Biochemist: The surface this nanobody covers is a mostly helical patch of a DUF2218 domain-containing protein from Pseudomonas, with arginines and histidines alongside hydrophobic side chains.

The target sequence is: MPESRATVSTEHAVRCVTRLCRHWSHKFQVSFDESRGEIFFDPARCVLTVIEGGLQVLIEAPDEATLDQLEPVVADHLQRMVADEALQISWQR

The starting nanobody is: EVQLLESGGGEVQPGGSLRLSCAASGFTLGDYFIHWYRQAPGKQREWVSTIFFDGDTDYASSVKGRFTISRDNAKNTLYLQMSSLRAEDTAVYYCAKLGDGPFTTGEDDYWGQGTLVTVKP

Co-folded model of the target and the binder:
């Protein structure tokens, strides 16, 4: 299954995970705590993991076209969670 | 249909207060991130404040301690209480709703038309 990953440096990793997961919980199936979030976009999913100094983001999707669609959406929404901090998000496949 | 309508702008003296309102329709305001932005003459639109669905809030450093974002879910209305106003707060103030995610055809950010706040010199 195609995957895309990013490691994001931020002082607000827990805030990013919890805010993003709460934002999408009214629309998608979401499971999260302060260290990890999982969002089911069906047929794709996004996993966010708090790490030292930031977070790791994983997108799993059924094909490359779906990854192309999801990468900018996830990145844009993460940036909106920490409005005063510019995030650098580089996807690796 | 999503609509956002700002009101409450006007002229005020330095140190004065205003309360802006943003009436939302076509969606439940409490289910989304809702923001205030402002645009001063000749400048780019800048973020002011955000209220999250869980009631958490965040503010630009330039307004922190002077502005308070809040909402009334029963009225589906967002507020921005502004106090200790300064000349540099003069701008058109907009409320905004973020687009909701992948796979939603036509999902865009929605902006109101704005309400003008003028802090007289």
């Amino acid at each position: 299954m195609p995957e895309s990953r990013a490691t994001v440096s931020t002082e607000h990793a827990v805030r990013c995970v919890t805010r993003l997961c709460r934002h999408w919980s009214h629309k998608f199936q979401v499971s999260f705590d302060e260290s990890r979030g999982e969002i089911f976009f069906d047929p794709a999913r996004c996993v966010l993991t708090v790490i030292e100094g930031g977070l790791q983001v994983l997108i799993e999707a059924p094909d490359e076209a779906t990854l192309d669609q999801l990468e900018p959406v996830v990145a844009d929404h993460l940036q909106r969670m920490v409005a005063d901090e510019a995030l650098q998000i580089s996807w690796q496949r | 249909e999503v609509q956002l309508l700002e009101s409450g702008g006007g002229e005020v003296q330095p140190g004065g207060s205003l309360r802006l309102s943003c009436a939302a329709s076509g969606f439940t305001l409490g289910d989304y991130f809702i923001h205030w932005y402002r645009q001063a003459p000749g400048k780019q639109r800048e973020w002011v404040s955000t209220i999250f669905f869980d009631g958490d809030t965040d503010y630009a450093s330039s307004v922190k301690g002077r502005f308070t974002i809040s909402r009334d879910n029963a009225k589906n209305t967002l507020y921005l209480q502004m106090s200790s106003l300064r000349a540099e707060d003069t701008a058109v103030y907009y409320c905004a709703k973020l687009g909701d995610g992948p796979f939603t055809t036509g999902e865009d950010d929605y902006w109101g038309q704005g309400t003008l706040v003028t802090v007289k010199p």

How should I read the results?

Structural biologist: Every structure and outcome here is a computed prediction, plausible but not confirmed by measurement. Numbering runs sequentially along each chain, without an antibody scheme. Each design edits the best so far, which we call the baseline.

Biochemist: Can the L98E design, edited in CDR3, out-bind the starting nanobody?

Structural biologist: Yes, it is predicted to. The start has no reliable placement on the target, whereas E98 hydrogen-bonds to target H23 and H77. Leucine cannot make those bonds, so a polar group probably helps anchor the loop. This becomes the baseline.

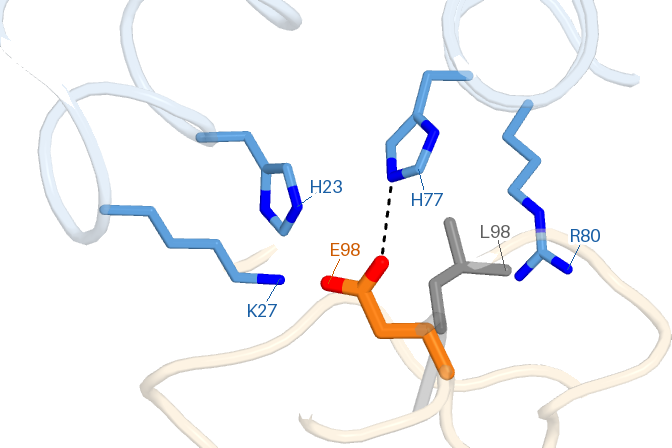
L98E beside target H23, K27, H77 and R80, with the old side chain gray, the new one orange and target residues blue. Each close-up shows one of several predicted models, with close polar atoms joined by dashes; the text follows the consensus of the predictions, so the two can differ.

Biochemist: Is H35Y+Y59R+T104M, one edit in each CDR, bad news for binding?

Structural biologist: Neither good nor bad, by prediction. Y35 hydrogen-bonds to target R80 as histidine does. Position 59 still only grazes target D84, and 104 only grazes V73 and H77. Binder D56 stops resting against target R19, and the baseline stays.

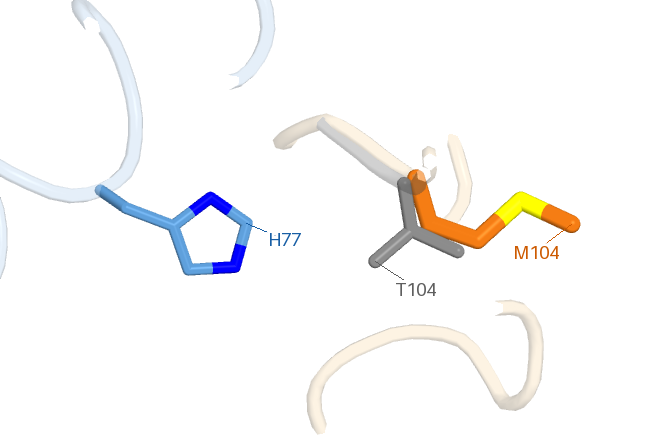
T104M beside target H77.

Biochemist: How would you categorise F33Y, in CDR1: affinity-enhancing, reducing or neutral?

Structural biologist: Affinity-reducing, as modelled. F33 lies against target H23, R80 and M81. Tyrosine trades R80 for R19, bonding to its backbone. Binder E98 gains a salt bridge to R80, but binder H35 loses its bond there. Accommodating the hydroxyl seems to shift the interface unfavorably.

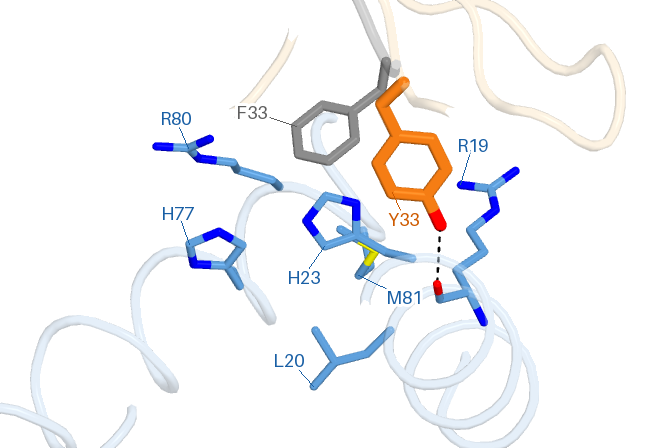
F33Y among target R19, H23, R80 and M81.

Biochemist: Would you keep F33I+D54G+F103S or drop it?

Structural biologist: Drop it; predicted binding suffers badly, and no credible complex emerges. The edits remove the F33 ring, the salt bridge from CDR2's D54 to target R22, and the CDR3 ring that covers target F28, F41, Q69 and L70. The blame cannot be assigned to any one.

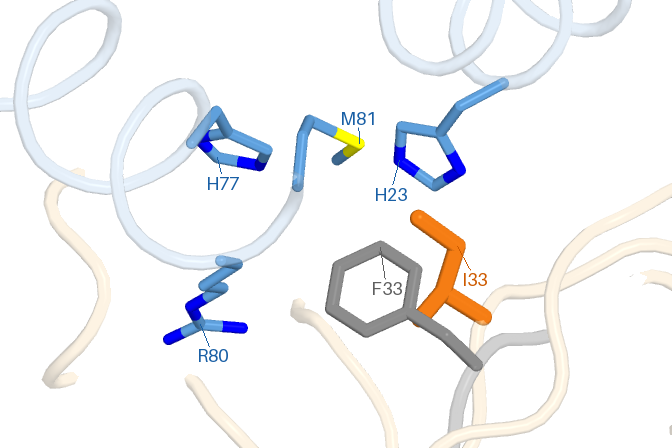
F33I beside target H23, H77, R80 and M81.

Biochemist: Does F103Y leave affinity intact?

Structural biologist: Yes, predicted affinity is intact. Tyrosine loses target F28 but still sits against F41, Q69 and L70, so the hydroxyl appears tolerated without adding anything. The baseline keeps F103.

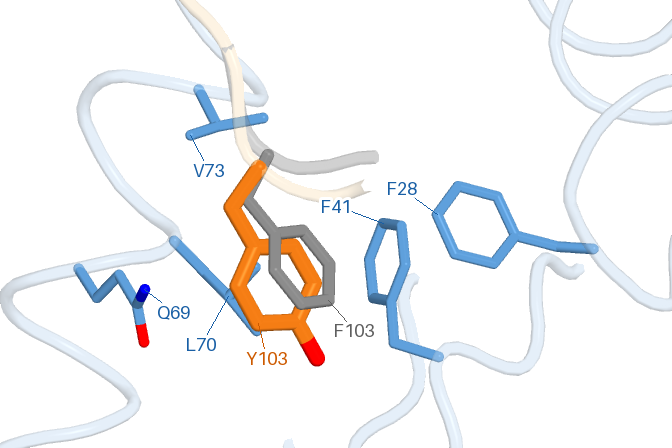
F103Y among target F28, F41, Q69, L70 and V73.

Biochemist: Does E98W make the association less stable?

Structural biologist: Yes, the modelled association is less stable. Tryptophan presses against target H23, R80 and M81 but gives up the hydrogen bonds to the histidines. Binder F33 and H35 also lose their hold on R80, suggesting that the large ring crowds its neighbors.

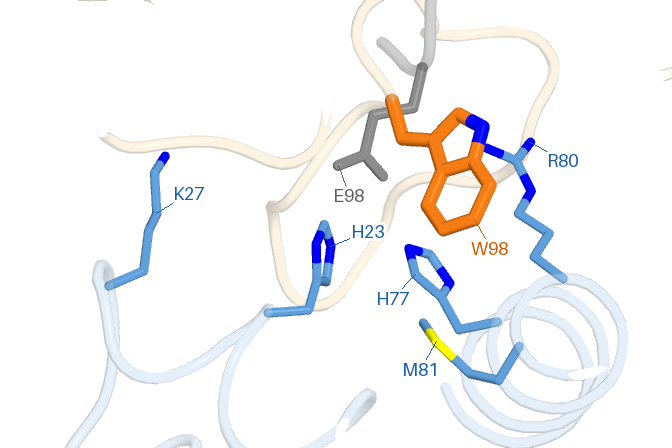
E98W among target H23, H77, R80 and M81.

Biochemist: Can the F103L design out-bind the baseline?

Structural biologist: No, the prediction is a tie. Leucine keeps target L70 and picks up V73 while losing F28, F41 and Q69. An aromatic ring is apparently optional here if enough hydrophobic bulk remains. The baseline is unchanged.

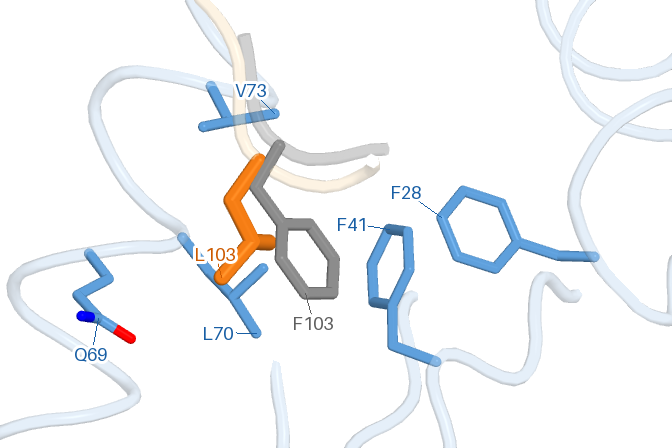
F103L among target F28, F41, Q69, L70 and V73.

Biochemist: Is F52E, in CDR2, bad news for binding?

Structural biologist: Yes, it's predicted to be bad news. F52 lies against target R19, R80 and M81; glutamate keeps only R19, forming a salt bridge. Binder D56 loses its own bridge to R19, though binder D58 gains one to target R15. The new charge pairs probably cannot repay the lost ring.

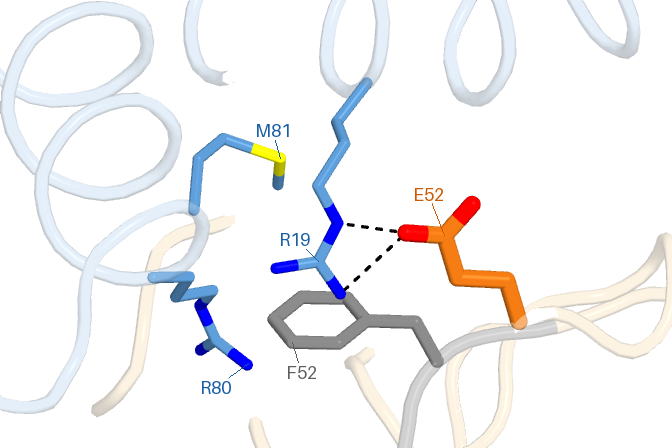
F52E beside target R19, R80 and M81.

Biochemist: How would you categorise F33I+F52Y+E98Q for affinity?

Structural biologist: Affinity-enhancing in the prediction, and the new baseline. I33 retains only target M81. Y52 keeps target R19 and M81 and adds a hydrogen bond to the A83 backbone, while Q98 rests against target H23 and R80 in place of glutamate's bonds. Binder D58 swaps its salt bridge with R19 for a bond to the A83 backbone, and binder Y32 and F53 gain target H26 and R19, respectively. No edit can take sole credit.

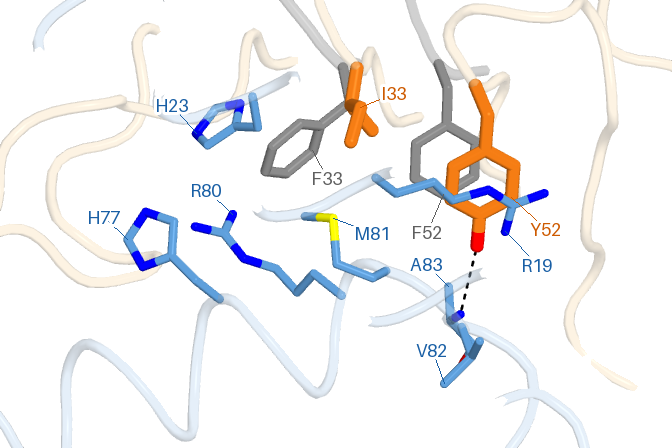
F52Y and F33I among target R19, H23, R80, M81 and A83.

Biochemist: Would you keep Y52N or drop it?

Structural biologist: Drop it; expected binding falls sharply, and the nanobody has no dependable placement. Asparagine can hydrogen-bond, but is probably too short to cover target R19 and M81 and reach A83.

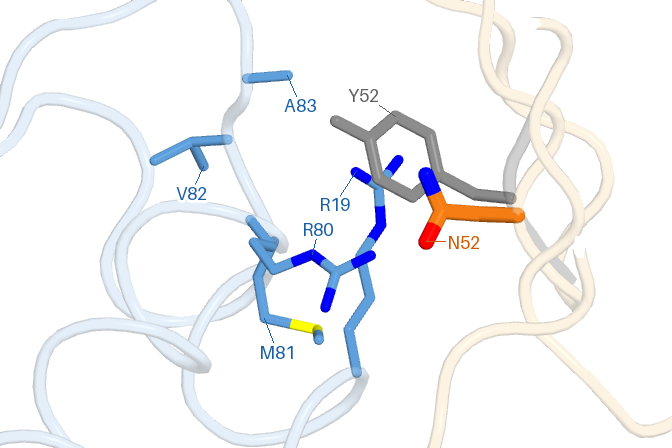
Y52N beside target R19, M81 and A83.

Biochemist: Does Q98Y leave affinity intact?

Structural biologist: No, computed affinity drops. Tyrosine keeps target H23 and R80, adding M81 and a bond to the R80 backbone. However, binder D58 and G99 lose their bonds to target A83 and H77, respectively. As with tryptophan, a ring here seems to disturb its surroundings.

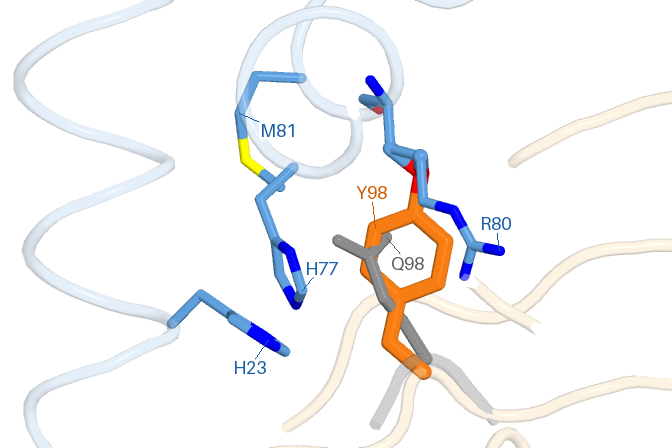
Q98Y among target H23, H77, R80 and M81.

Biochemist: Does Y52M make the association less stable?

Structural biologist: Yes, far less stable, as modelled. Methionine keeps target R19 but loses M81 and the A83 backbone bond, and binder D58 lets go of A83 too. A flexible hydrophobic chain appears to be a poor substitute for the flat ring.

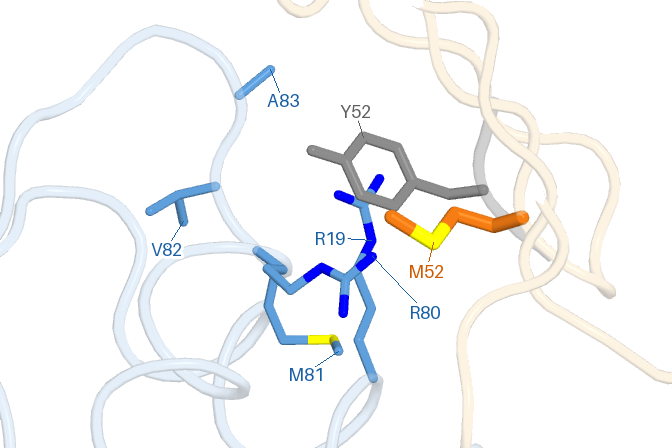
Y52M beside target R19, M81 and A83.

Biochemist: Can D58K+G101L+P102Y, spanning CDR2 and CDR3, out-bind the baseline?

Structural biologist: No, it is predicted to fall short. K58 turns a like-charge encounter with target D84 into a salt bridge, L101 leans on target K27, and Y102 extends from target F28 to F41 and L70. Against that, position 58 loses its A83 bond, binder F103 loses target L70, and binder G106 loses target D76. Attractive individual contacts need not add up to a better interface.

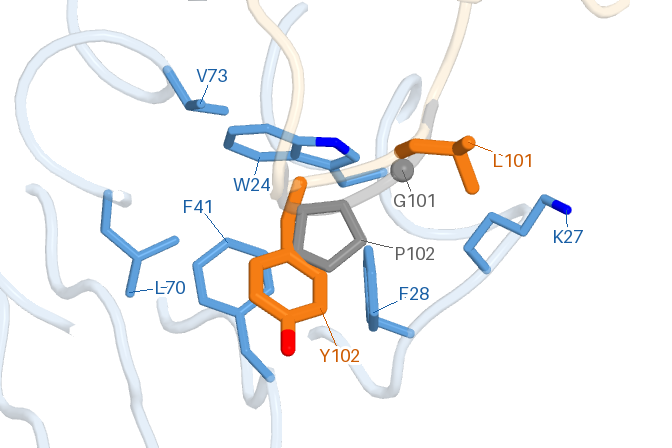
P102Y and G101L among target K27, F28, F41 and L70.

Biochemist: Is G106E, in CDR3, bad news for binding?

Structural biologist: No, the prediction is good news, and it becomes the baseline. The contacts don't explain why: glycine's backbone bond to target D76 disappears, as does binder G99's to target H77, and E106 only brushes target K27. Attraction to this positively charged neighborhood is one possibility.

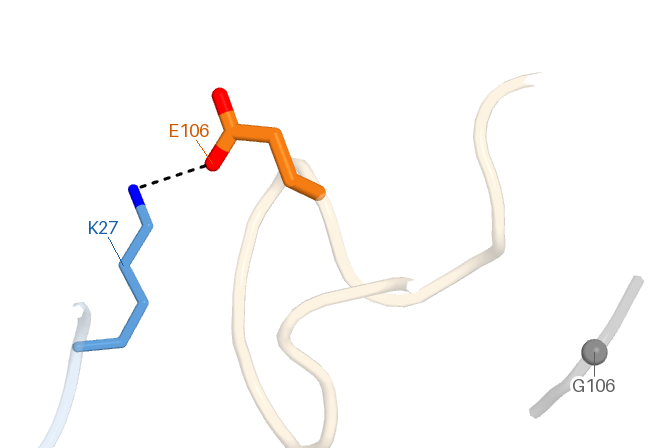
G106E near target K27, with the old binder laid onto the new pose.

Biochemist: How would you categorise Y32T+D56Y+D109W, spread across the three CDRs?

Structural biologist: Strongly affinity-reducing, by prediction, with no trustworthy bound arrangement. In the baseline, Y32 rests on target H26, while D56 and D109 form salt bridges with target R19 and R80. Losing both acids is a plausible cause, though neither is isolated.

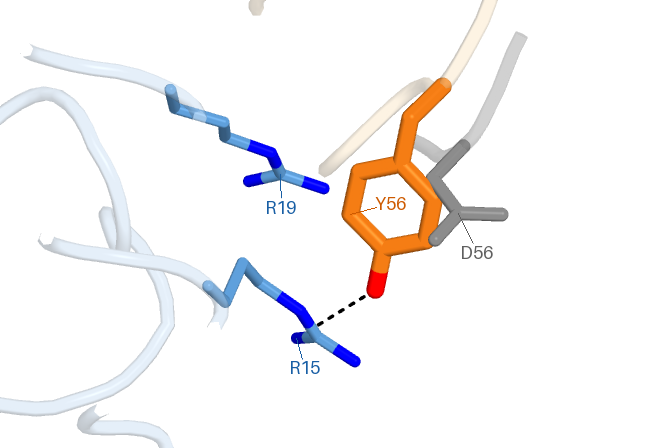
D56Y beside target R15 and R19.

Biochemist: Would you keep D100W+P102Y+D109W, all in CDR3, or drop it?

Structural biologist: Drop it; predicted binding suffers greatly, again without a convincing complex. Baseline D100 lies along target K27 and bonds through its backbone to W24, while P102 nestles among target W24, F28, F41, L70 and V73. Large rings may not fit there, and D109's bridge to target R80 is removed as well.

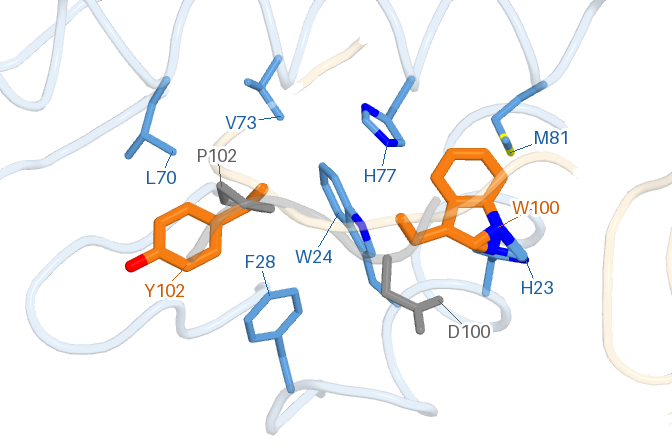
D100W and P102Y among target W24, F28, L70 and V73.

Biochemist: Does Y32Q+Y59A+G101R leave affinity intact?

Structural biologist: No, modelled affinity drops steeply. Q32 replaces ring contact with a hydrogen bond to target H26, and 59 still skims target D84. G101 lightly meets target W24, F28 and H77, whereas R101 grazes K27 and V73. These modest changes hardly explain the drop, though the loop may need glycine's compactness.

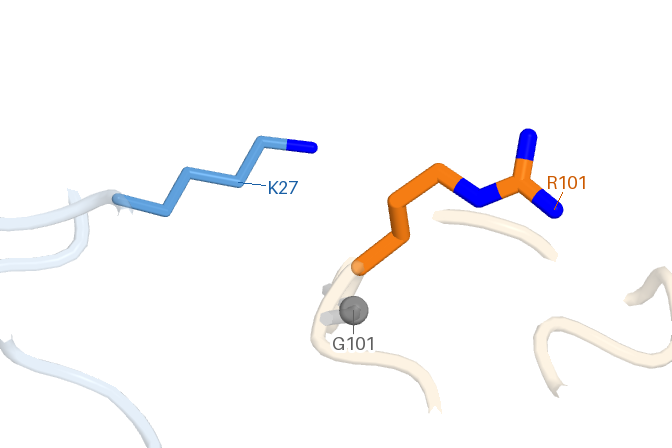
G101R near target K27.

Biochemist: Does Y52F+D100S+P102V make the association less stable?

Structural biologist: Yes, it is predicted to be less stable. F52 keeps target R19 and M81 but cannot bond to A83. S100 preserves aspartate's contacts, and V102 keeps proline's except target L70. The missing hydroxyl or the loss of proline's rigidity could be responsible.

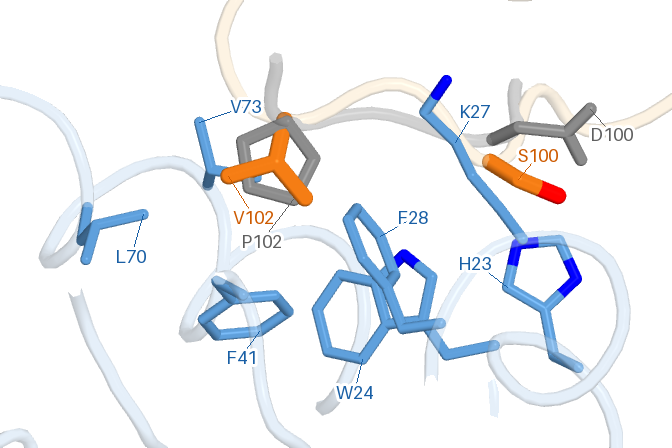
P102V and D100S among target W24, K27, F28, F41 and L70.

Biochemist: Can the G101W design out-bind the baseline?

Structural biologist: No, it falls far short in the prediction. Tryptophan lies against target K27 instead of lightly meeting W24, F28 and H77. This lone edit suggests that the loop needs glycine's small size or backbone freedom, consistent with the designs containing leucine or arginine here.

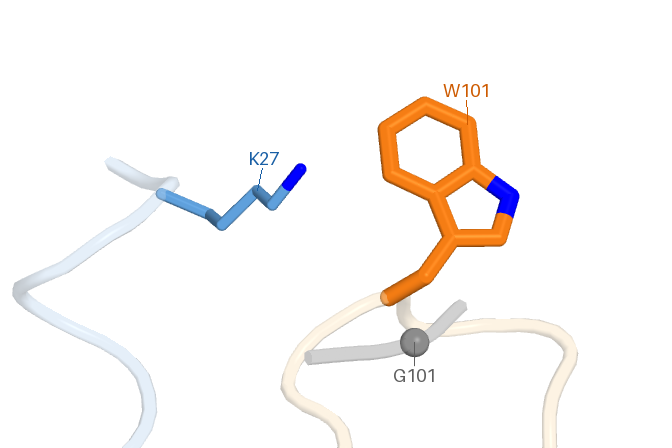
G101W near target K27.

Biochemist: Which design is best overall?

Structural biologist: The one carrying F33I+F52Y+L98Q+G106E relative to the start. It is predicted to bind far better, with moderate confidence in its interface.

Its sequence is: EVQLLESGGGEVQPGGSLRLSCAASGFTLGDYIIHWYRQAPGKQREWVSTIYFDGDTDYASSVKGRFTISRDNAKNTLYLQMSSLRAEDTAVYYCAKQGDGPFTTEEDDYWGQGTLVTVKP

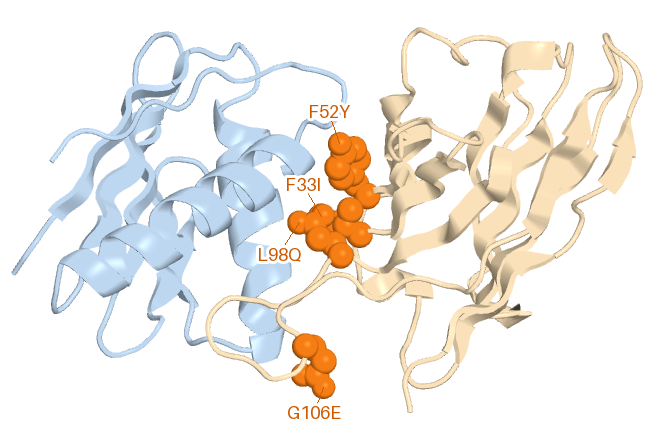
The whole final complex, with the target pale blue, the binder pale orange and side chains that differ from the start as orange spheres.

Biochemist: What does this target want from a binder?

Structural biologist: The predictions favor an aromatic ring at binder position 52, probably best as tyrosine, covering target R19 and M81 and bonding to the A83 backbone. At 98 they favor a medium-sized polar side chain, glutamate or glutamine, facing target H23 and H77. Isoleucine at 33 fits against target M81 in the company of Y52 and Q98.

In CDR3, they favor glycine at 101, followed by P102 and a sizeable, largely hydrophobic residue at 103 on the target patch around F41, L70 and V73. The best design also pairs binder D56 and D109 with target R19 and R80, although the evidence for these acids and for P102 comes from combined edits. Glutamate at 106 is favored for unclear reasons.

They disfavor non-aromatic residues at 52, large rings at 98, tyrosine at 33 and bulk at 101, even when such an edit makes new contacts of its own.